Q: A glycine, with no side chain to cover its backbone, lies on a helix of this target near an arginine and an aspartate. The target is a co-chaperone DjlA N-terminal domain-containing protein from Sphingomonadales, possibly just one domain of it, and the design is a 79-residue minibinder.

Target: MGLFSNLMGRGLDAEVDKSTAVMIPMVAAMAADGNIDDDEIAQIRSICVWSPIYATNSRDQDTQIILRALRLVGDHGAEAACTKAAEVLSPALRETSFCFAARIVFADEHVGLREQKFLEDLIPLLGLDAGRARQIVEVVSIMQHPLNA

Starting binder: MSEEEKKLEELKKYGKRLIEIAETGRAEDVLEEAEKLVEKGVDLQSLVKVLFAMYKETGSEKAQKAFIVVKGYMLLINN

Folding the sequences together gives this model.
């Protein structure tokens, strides 16, 4: 129990703060896409500027939150990390986190089957109502309309 | 061997090292190694491309872990 218990107690068993928990699905969305471009991290940075969850943070504080989320997703995989995030978050913040993850997915103009499946899988992980989640995705999609729509 | 071929082989060695670390260590250990490589002048963008190619070629979960962690780090320090 001793050594292994201590190591596990520092992983997902450790308390994950709420701001990191909200970030986890965003980072998982970024990691689900094999693309190598700046659109997704630029959207994460934009969310950090405008969301009341992050807006009073310095840029360095936001960087540390993103790094904590990245380490958790890297160490445990997206499914386990998002499940832990849901446990820490209120129902309202689970919706917020899902909305942010959807914004990351739509940061690139081309949303593939892999990204769609990620969002579909995220719904039960965050304990969201399917109808509500669909509404969130629809709103995010509407925000991506080009000027000539 | 051309200079470009030597650089690619060096990047492949770094990529393999990062994957080995991902197999036995934590994401923090992968990040620490990536930071050391940056300090040595290694181009992270090129390294991430090599890691992605290694992941696509093998399908390895550990190659995927190394790729995800190093890609996230590169994007974060560049933005």
């Amino acid at each position: 129990m001793g050594l292994f218990s201590n190591l596990m107690g520092r992983g997902l068993d450790a308390e994950v703060d709420k701001s990191t928990a909200v970030m986890i699905p965003m980072v998982a969305a970024m990691a689900a896409d094999g693309n190598i471009d700046d659109d997704e991290i630029a959207q994460i940075r934009s969310i950090c500027v405008w969301s009341p969850i992050y807006a009073t943070n310095s840029r360095d504080q936001d960087t540390q939150i993103i790094l904590r989320a990245l380490r958790l997703v890297g160490d445990h995989g997206a499914e386990a990390a998002c499940t832990k995030a849901a446990e820490v978050l209120s129902p309202a913040l689970r919706e917020t986190s899902f909305c942010f993850a959807a914004r990351i997915v739509f940061a690139d103009e081309h949303v593939g089957l892999r990204e769609q499946k990620f969002l579909e899988d995220l719904i039960p992980l965050l304990g969201l109502d399917a109808g509500r989640a669909r509404q969130i995705v629809e709103v995010v999609s509407i925000m991506q309309h080009p000027l000539n729509a | 061997m051309s200079e470009e071929e030597k650089k690619l082989e060096e990047l492949k060695k770094y990529g393999k090292r990062l994957i080995e670390i991902a197999e036995t260590g934590r994401a923090e250990d992968v990040l620490e190694e990536a930071e050391k490589l940056v300090e040595k002048g290694v181009d992270l963008q090129s390294l991430v491309k090599v890691l992605f190619a290694m992941y696509k070629e093998t399908g390895s979960e550990k190659a995927q872990k190394a790729f995800i962690v190093v890609k996230g780090y590169m994007l974060l320090i560049n933005n």

How should I read what follows?

A: All structures are modeled, so every effect on binding is a prediction rather than a measurement. Each step mutates the baseline, the best binder so far.

Q: Does changing glutamate 28 to glutamine and leucine 76 to methionine help or hurt?

A: It hurts predicted binding badly. The binder's Glu28, on helix 2, rests against target Arg71, while Leu76, on helix 4, nestles among target Thr63, Ile66 and Leu67. The variant cannot be placed reliably, so neither mutation can be singled out.

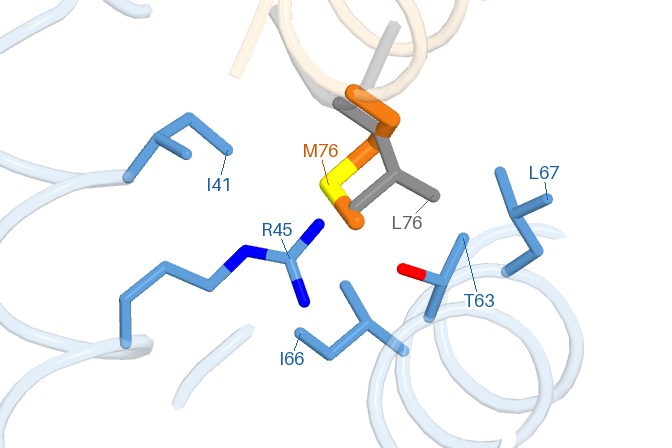
Leucine 76 to methionine near target Thr63, Ile66 and Leu67, with the old side chain gray, the new one orange and target residues blue. Here and below, any dashes link polar atoms that lie close in one sampled model; the text goes by what most predictions agree on, which may be fewer bonds.

Q: How would binding shift with arginine 26 to glutamate and glutamate 32 to lysine?

A: It would probably not shift, and the baseline stays. Loop residue 26 trades a salt bridge with target Asp75 for a nearby like charge, suggesting the bridge is dispensable. Position 32 makes no lasting contact either way.

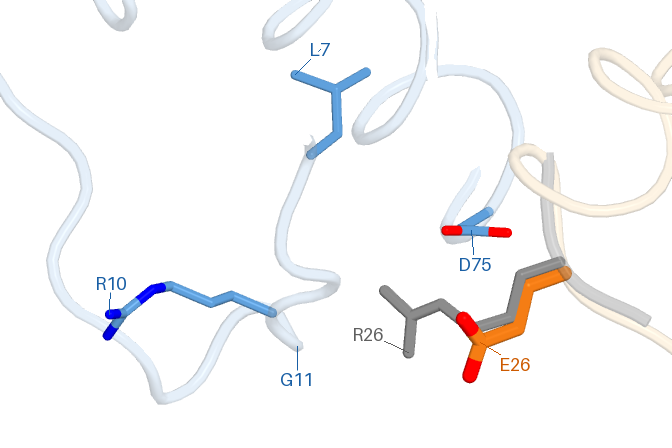
Arginine 26 to glutamate, with target Arg10 and Asp75.

Q: Do glutamate 28 to alanine and leucine 75 to phenylalanine make it stick better?

A: No, predicted binding is much worse, with no dependable pose. Alanine has less reach toward target Arg71, and a rigid ring may not fit where the binder's Leu75 meets target Asp38 and Ile41.

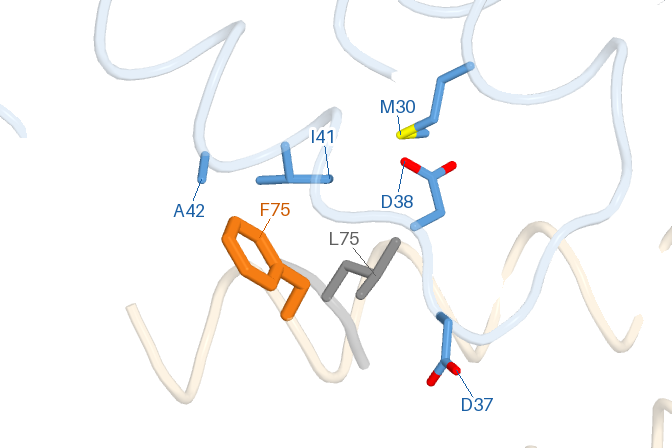
Leucine 75 to phenylalanine, with target Asp38 and Ile41.

Q: What about valine 69 to proline and glycine 72 to glutamate?

A: They hurt severely in the prediction, leaving the pose uncertain. Both original helix 4 residues only graze target Leu70 and its surroundings. Proline may disrupt the helix, and glutamate may crowd a nonpolar spot.

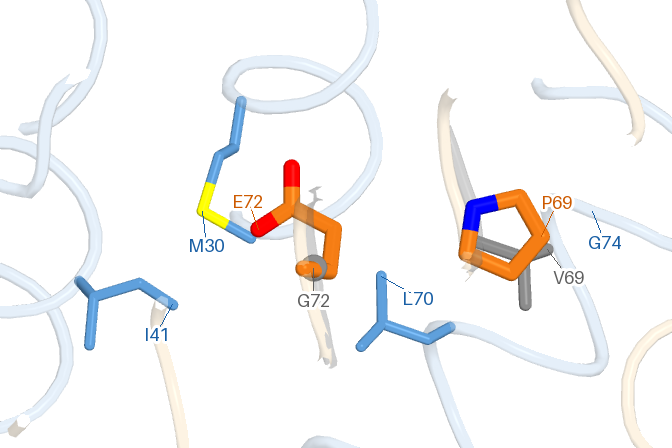
Glycine 72 to glutamate and valine 69 to proline, with target Met30, Leu70 and Gly74.

Q: Where would lysine 65 to tyrosine and leucine 76 to threonine take binding?

A: It would likely weaken. Tyr65, on helix 4, still covers target Gly74 but loses lysine's salt bridge to Asp75. Thr76 keeps leucine's partners and adds a backbone hydrogen bond to target Arg45, though it offers less nonpolar surface. The binder also shifts, losing helix 3 contacts with target Gly34 and Ile36.

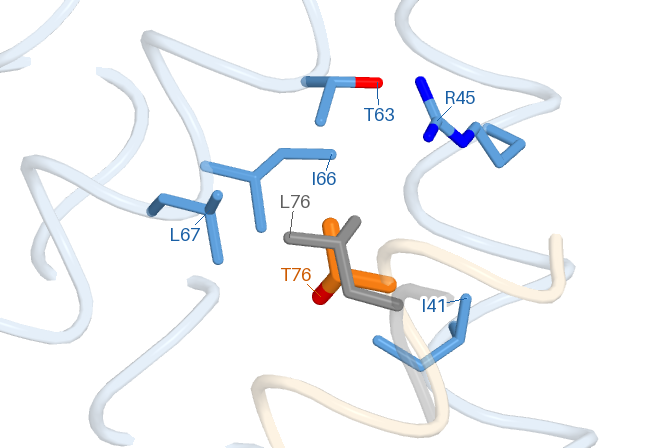
Leucine 76 to threonine, with target Arg45, Thr63, Ile66 and Leu67.

Q: Is it a better binder with lysine 65 to glutamate and methionine 74 to lysine?

A: No, predicted binding is worse. Glu65 gives up the bridge to target Asp75 and hydrogen-bonds to the target's Gly77 backbone. The binder's Lys74 bridges to target Asp38, where methionine only brushed Ile36. These gains may not offset placing an acid near Asp75.

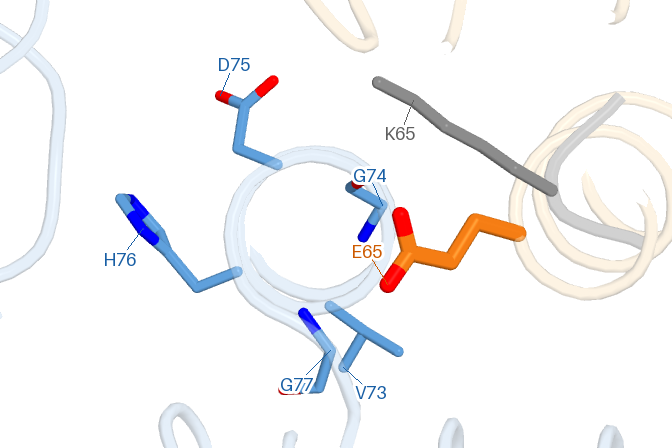
Lysine 65 to glutamate, with target Gly74, Asp75 and Gly77.

Q: Do glutamate 28 to aspartate and methionine 74 to valine help or hurt?

A: Neither, by prediction, so they are not kept. Asp28 forms salt bridges with target Arg10 and Arg71, but the binder's Leu31 loses touch with Arg71, perhaps cancelling the gain. Val74, like methionine, only skims target Ile36.

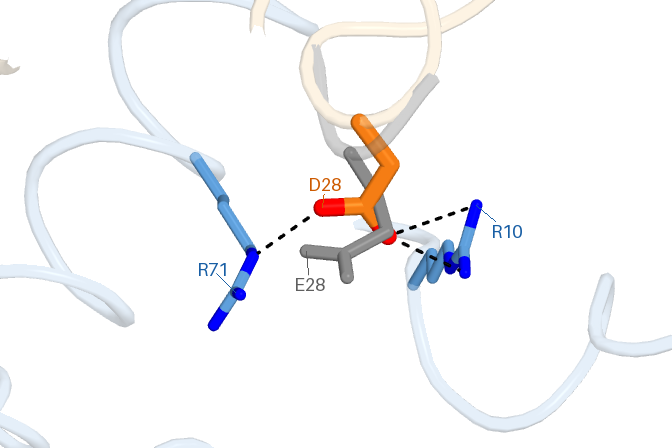
Glutamate 28 to aspartate, with target Arg10 and Arg71.

Q: What would glutamate 28 to aspartate do alongside lysine 71 to threonine?

A: Binding would likely weaken sharply, and no reliable pose emerges. Asp28 is tolerated in the previous step, so suspicion falls on Thr71. The binder's Lys71 reaches from helix 4 to hydrogen-bond with the backbone of target Asp33 and Asn35, and threonine is probably too short.

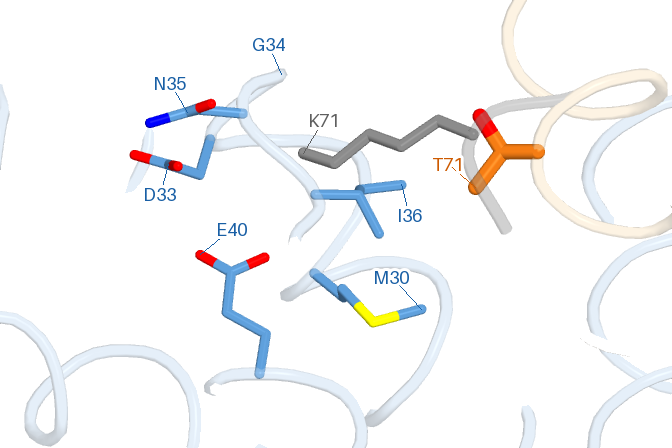
Lysine 71 to threonine, with target Asp33, Asn35 and Ile36.

Q: Do alanine 27 to proline and valine 69 to lysine improve binding?

A: No, they make it far worse in the model, with placement uncertain. The binder's Ala27, on helix 2, touches target Arg71 and Gly74 and makes a backbone hydrogen bond to Asp75. Proline has no amide hydrogen to donate, and Lys69 may bring unwelcome charge near target Leu70.

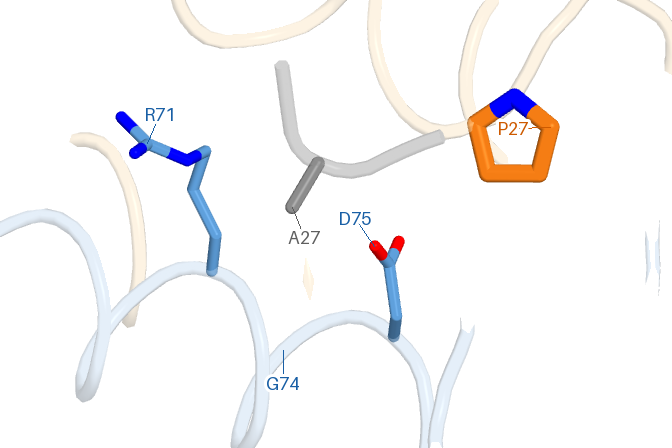
Alanine 27 to proline, laid onto the earlier design's pose, with target Arg71, Gly74 and Asp75.

Q: What is the verdict on arginine 26 to lysine and alanine 27 to leucine?

A: They help predicted binding, and both enter the baseline. Leu27 keeps alanine's contacts and backbone bond while also leaning on target Asp75; Lys26 gives up the salt bridge there. Fuller coverage around the exposed glycine is a plausible reason, but the pose also shifts: the binder's Lys65 now bonds to the target's Gly74 backbone, and its Phe67 meets target Asn35.

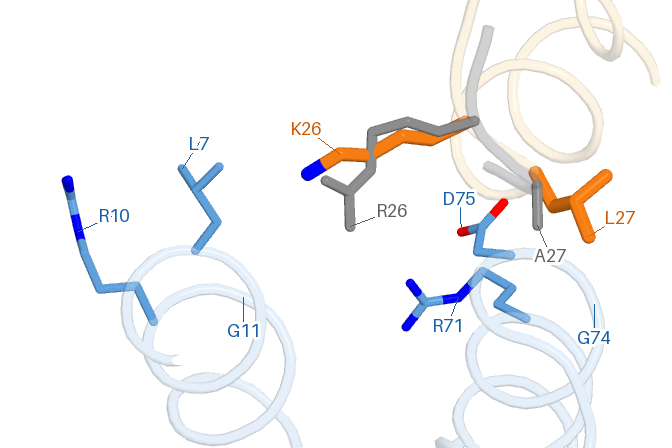
Alanine 27 to leucine and arginine 26 to lysine, with target Arg71, Gly74 and Asp75.

Q: How would binding respond to lysine 65 to serine and tyrosine 73 to leucine?

A: It would likely fall steeply. Ser65 bonds to the backbone of target Val73 instead of Gly74. On helix 4, Tyr73 lies against target Leu67, whereas Leu73 meets target Phe4, Leu7 and Met8. The binder moves and its Leu27 loses hold of target Asp75, so the new nonpolar contacts seem a poor trade.

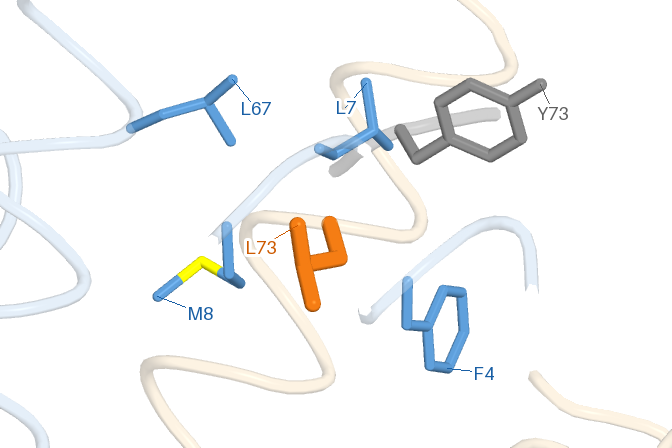
Tyrosine 73 to leucine, with target Phe4, Leu7, Met8 and Leu67.

Q: Does it hold better with lysine 26 to asparagine and lysine 71 to histidine?

A: No, predicted binding is much worse. Position 26 stays marginal to target Asp75. His71 still touches target Ile36 but loses lysine's hydrogen bonds to Asn35 and the Ile36 backbone, the likelier cause.

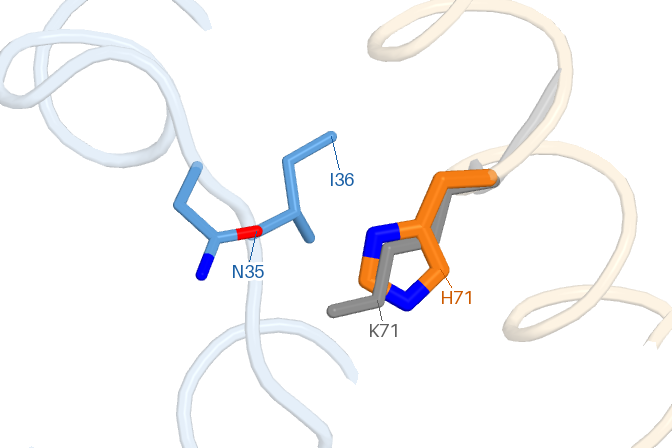
Lysine 71 to histidine, with target Asn35 and Ile36.

Q: Do phenylalanine 52 to histidine and tyrosine 73 to phenylalanine help or hurt?

A: They help in the prediction, and both carry forward. Position 52, on helix 3, just brushes target Asn35 before and after, and Phe73 keeps tyrosine's contact with target Leu67. Shedding a hydroxyl may suit that nonpolar neighbor, but the contacts do not explain the gain.

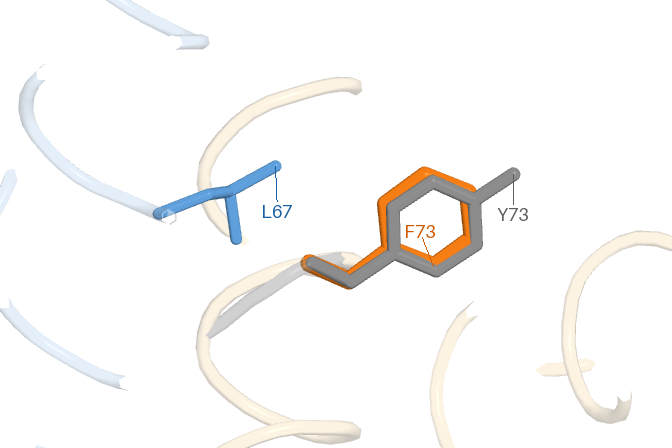
Tyrosine 73 to phenylalanine, with target Leu67.

Q: What would follow from phenylalanine 73 to glutamine and leucine 76 to phenylalanine?

A: Binding would likely weaken greatly, with no trustworthy pose. Glutamine puts a polar group beside target Leu67, and a ring may overfill the space Leu76 occupies among target Ile41, Thr63, Ile66 and Leu67.

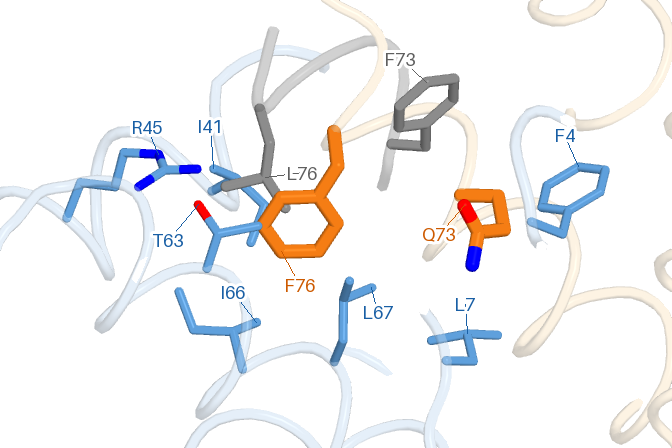
Leucine 76 to phenylalanine and phenylalanine 73 to glutamine, with target Ile41, Thr63, Ile66 and Leu67.

Q: Do lysine 26 to arginine and glutamine 64 to asparagine tighten binding?

A: No, they make predicted binding far worse. Arg26 gains salt bridges to target Glu15 and Asp75 but approaches the like charges of Arg10 and Arg71. Position 64, on helix 4, only grazes target Gly34 either way. Repulsion may contribute, though the cause is unresolved.

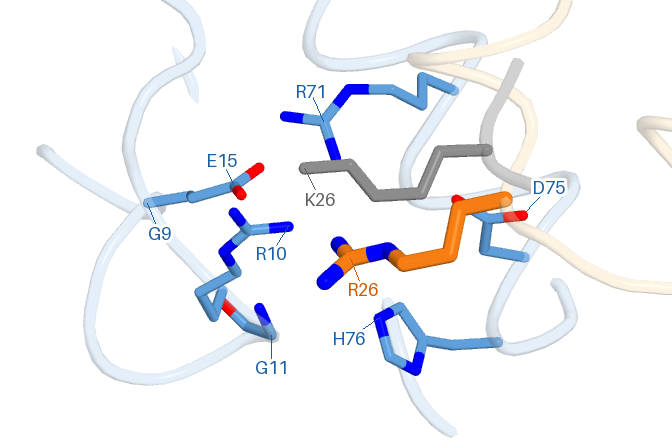
Lysine 26 to arginine, with target Arg10, Glu15, Arg71 and Asp75.

Q: Which way do lysine 65 to alanine and isoleucine 77 to glutamate go?

A: They help predicted binding and join the baseline. Ala65 loses lysine's hydrogen bond but still sits against target Gly74, and the binder's Ile68 gains contact with target Ile36. Position 77 has no steady partner before or after. A methyl group may fit neatly over the glycine, though neither mutation appears alone.

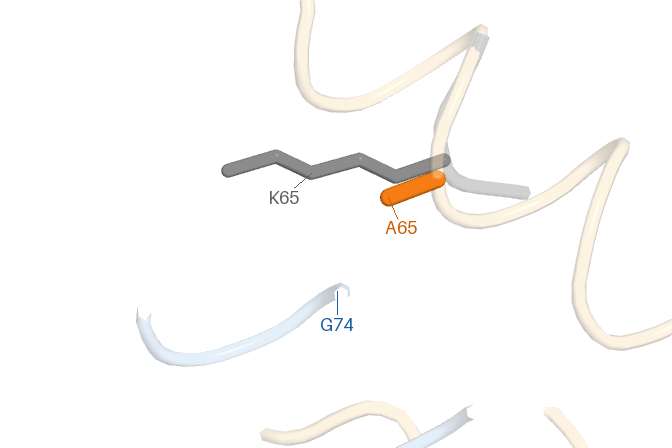
Lysine 65 to alanine, with target Gly74.

Q: How would binding shift with lysine 26 to glutamate and leucine 27 to alanine?

A: It would likely drop a long way. Ala27 keeps its backbone bond but no longer lies against target Gly74 or Asp75, and the binder's Ile68 leaves target Ile36. Glu26 puts like charge near Asp75, but that is tolerated earlier, so losing leucine seems the larger cost.

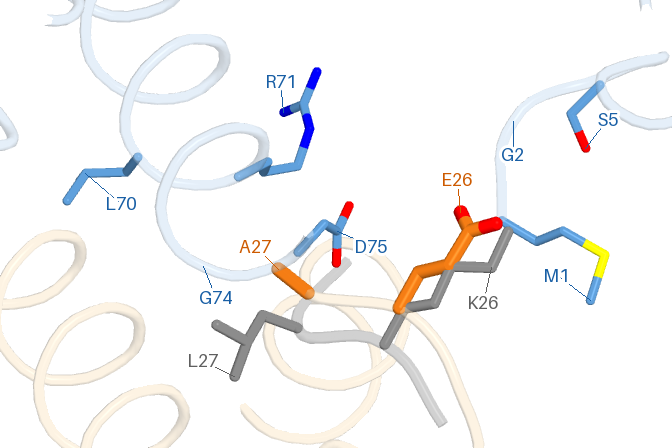
Leucine 27 to alanine and lysine 26 to glutamate, with target Arg71, Gly74 and Asp75.

Q: Does it stick better with leucine 27 to lysine and leucine 31 to isoleucine?

A: No, predicted binding is far worse, and the pose is undetermined. Both helix 2 leucines lie against target Arg71. Lysine may repel it, and isoleucine's different branching may spoil the fit.

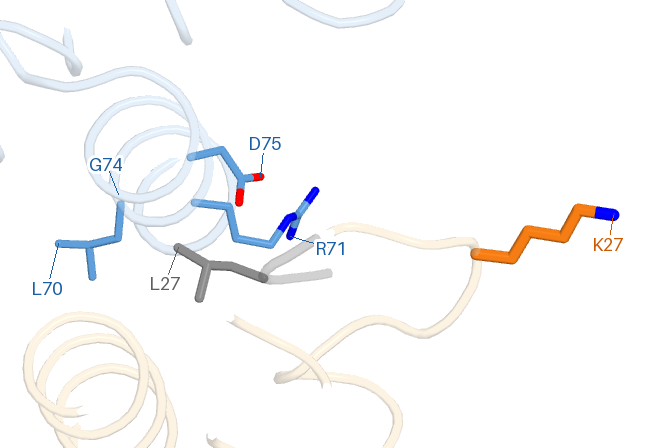
Leucine 27 to lysine, laid onto the earlier design's pose, with target Arg71, Gly74 and Asp75.

Q: Which design is best overall?

A: The one carrying Lys26, Leu27, His52, Ala65, Phe73 and Glu77. It is predicted to bind far better than the start, with a confidently modeled interface.

Final binder: MSEEEKKLEELKKYGKRLIEIAETGKLEDVLEEAEKLVEKGVDLQSLVKVLHAMYKETGSEKAQAAFIVVKGFMLLENN

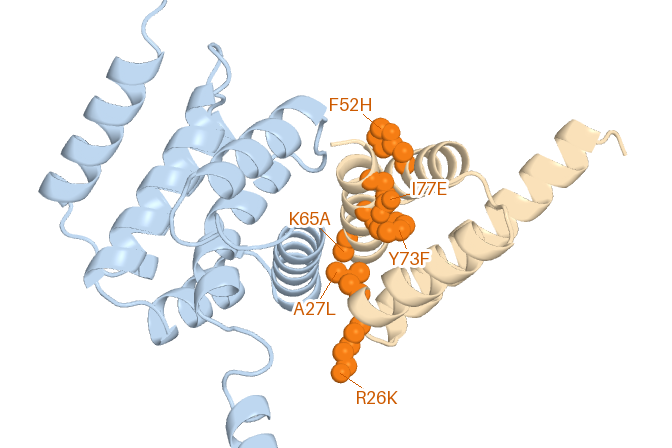
The final complex, with the target pale blue, the binder pale orange and side chains that differ from the start as orange spheres.

Q: What does this target want from a binder?

A: The predictions favor close nonpolar cover of the target helix bearing Arg71, Gly74 and Asp75: leucines at binder positions 27 and 31, alanine at 65, and a backbone hydrogen bond from 27 to Asp75. At the target's Gly34 to Ile36 loop, they favor the binder's Phe67 and Ile68, with a long hydrogen-bonding lysine at 71.

Further along helix 4, they favor phenylalanine at 73 against target Leu67, leucine at 75 against Ile36 and Ile41, and leucine at 76 among Ile41, Thr63, Ile66 and Leu67. The binder's Asn79 backbone bonds to target Arg45 and Arg59.

They disfavor prolines in the contacting helices, rings at 75 or 76, shorter residues at 71, and added salt bridges at the expense of fit. Because the mutations come in pairs, each single-position preference remains an inference.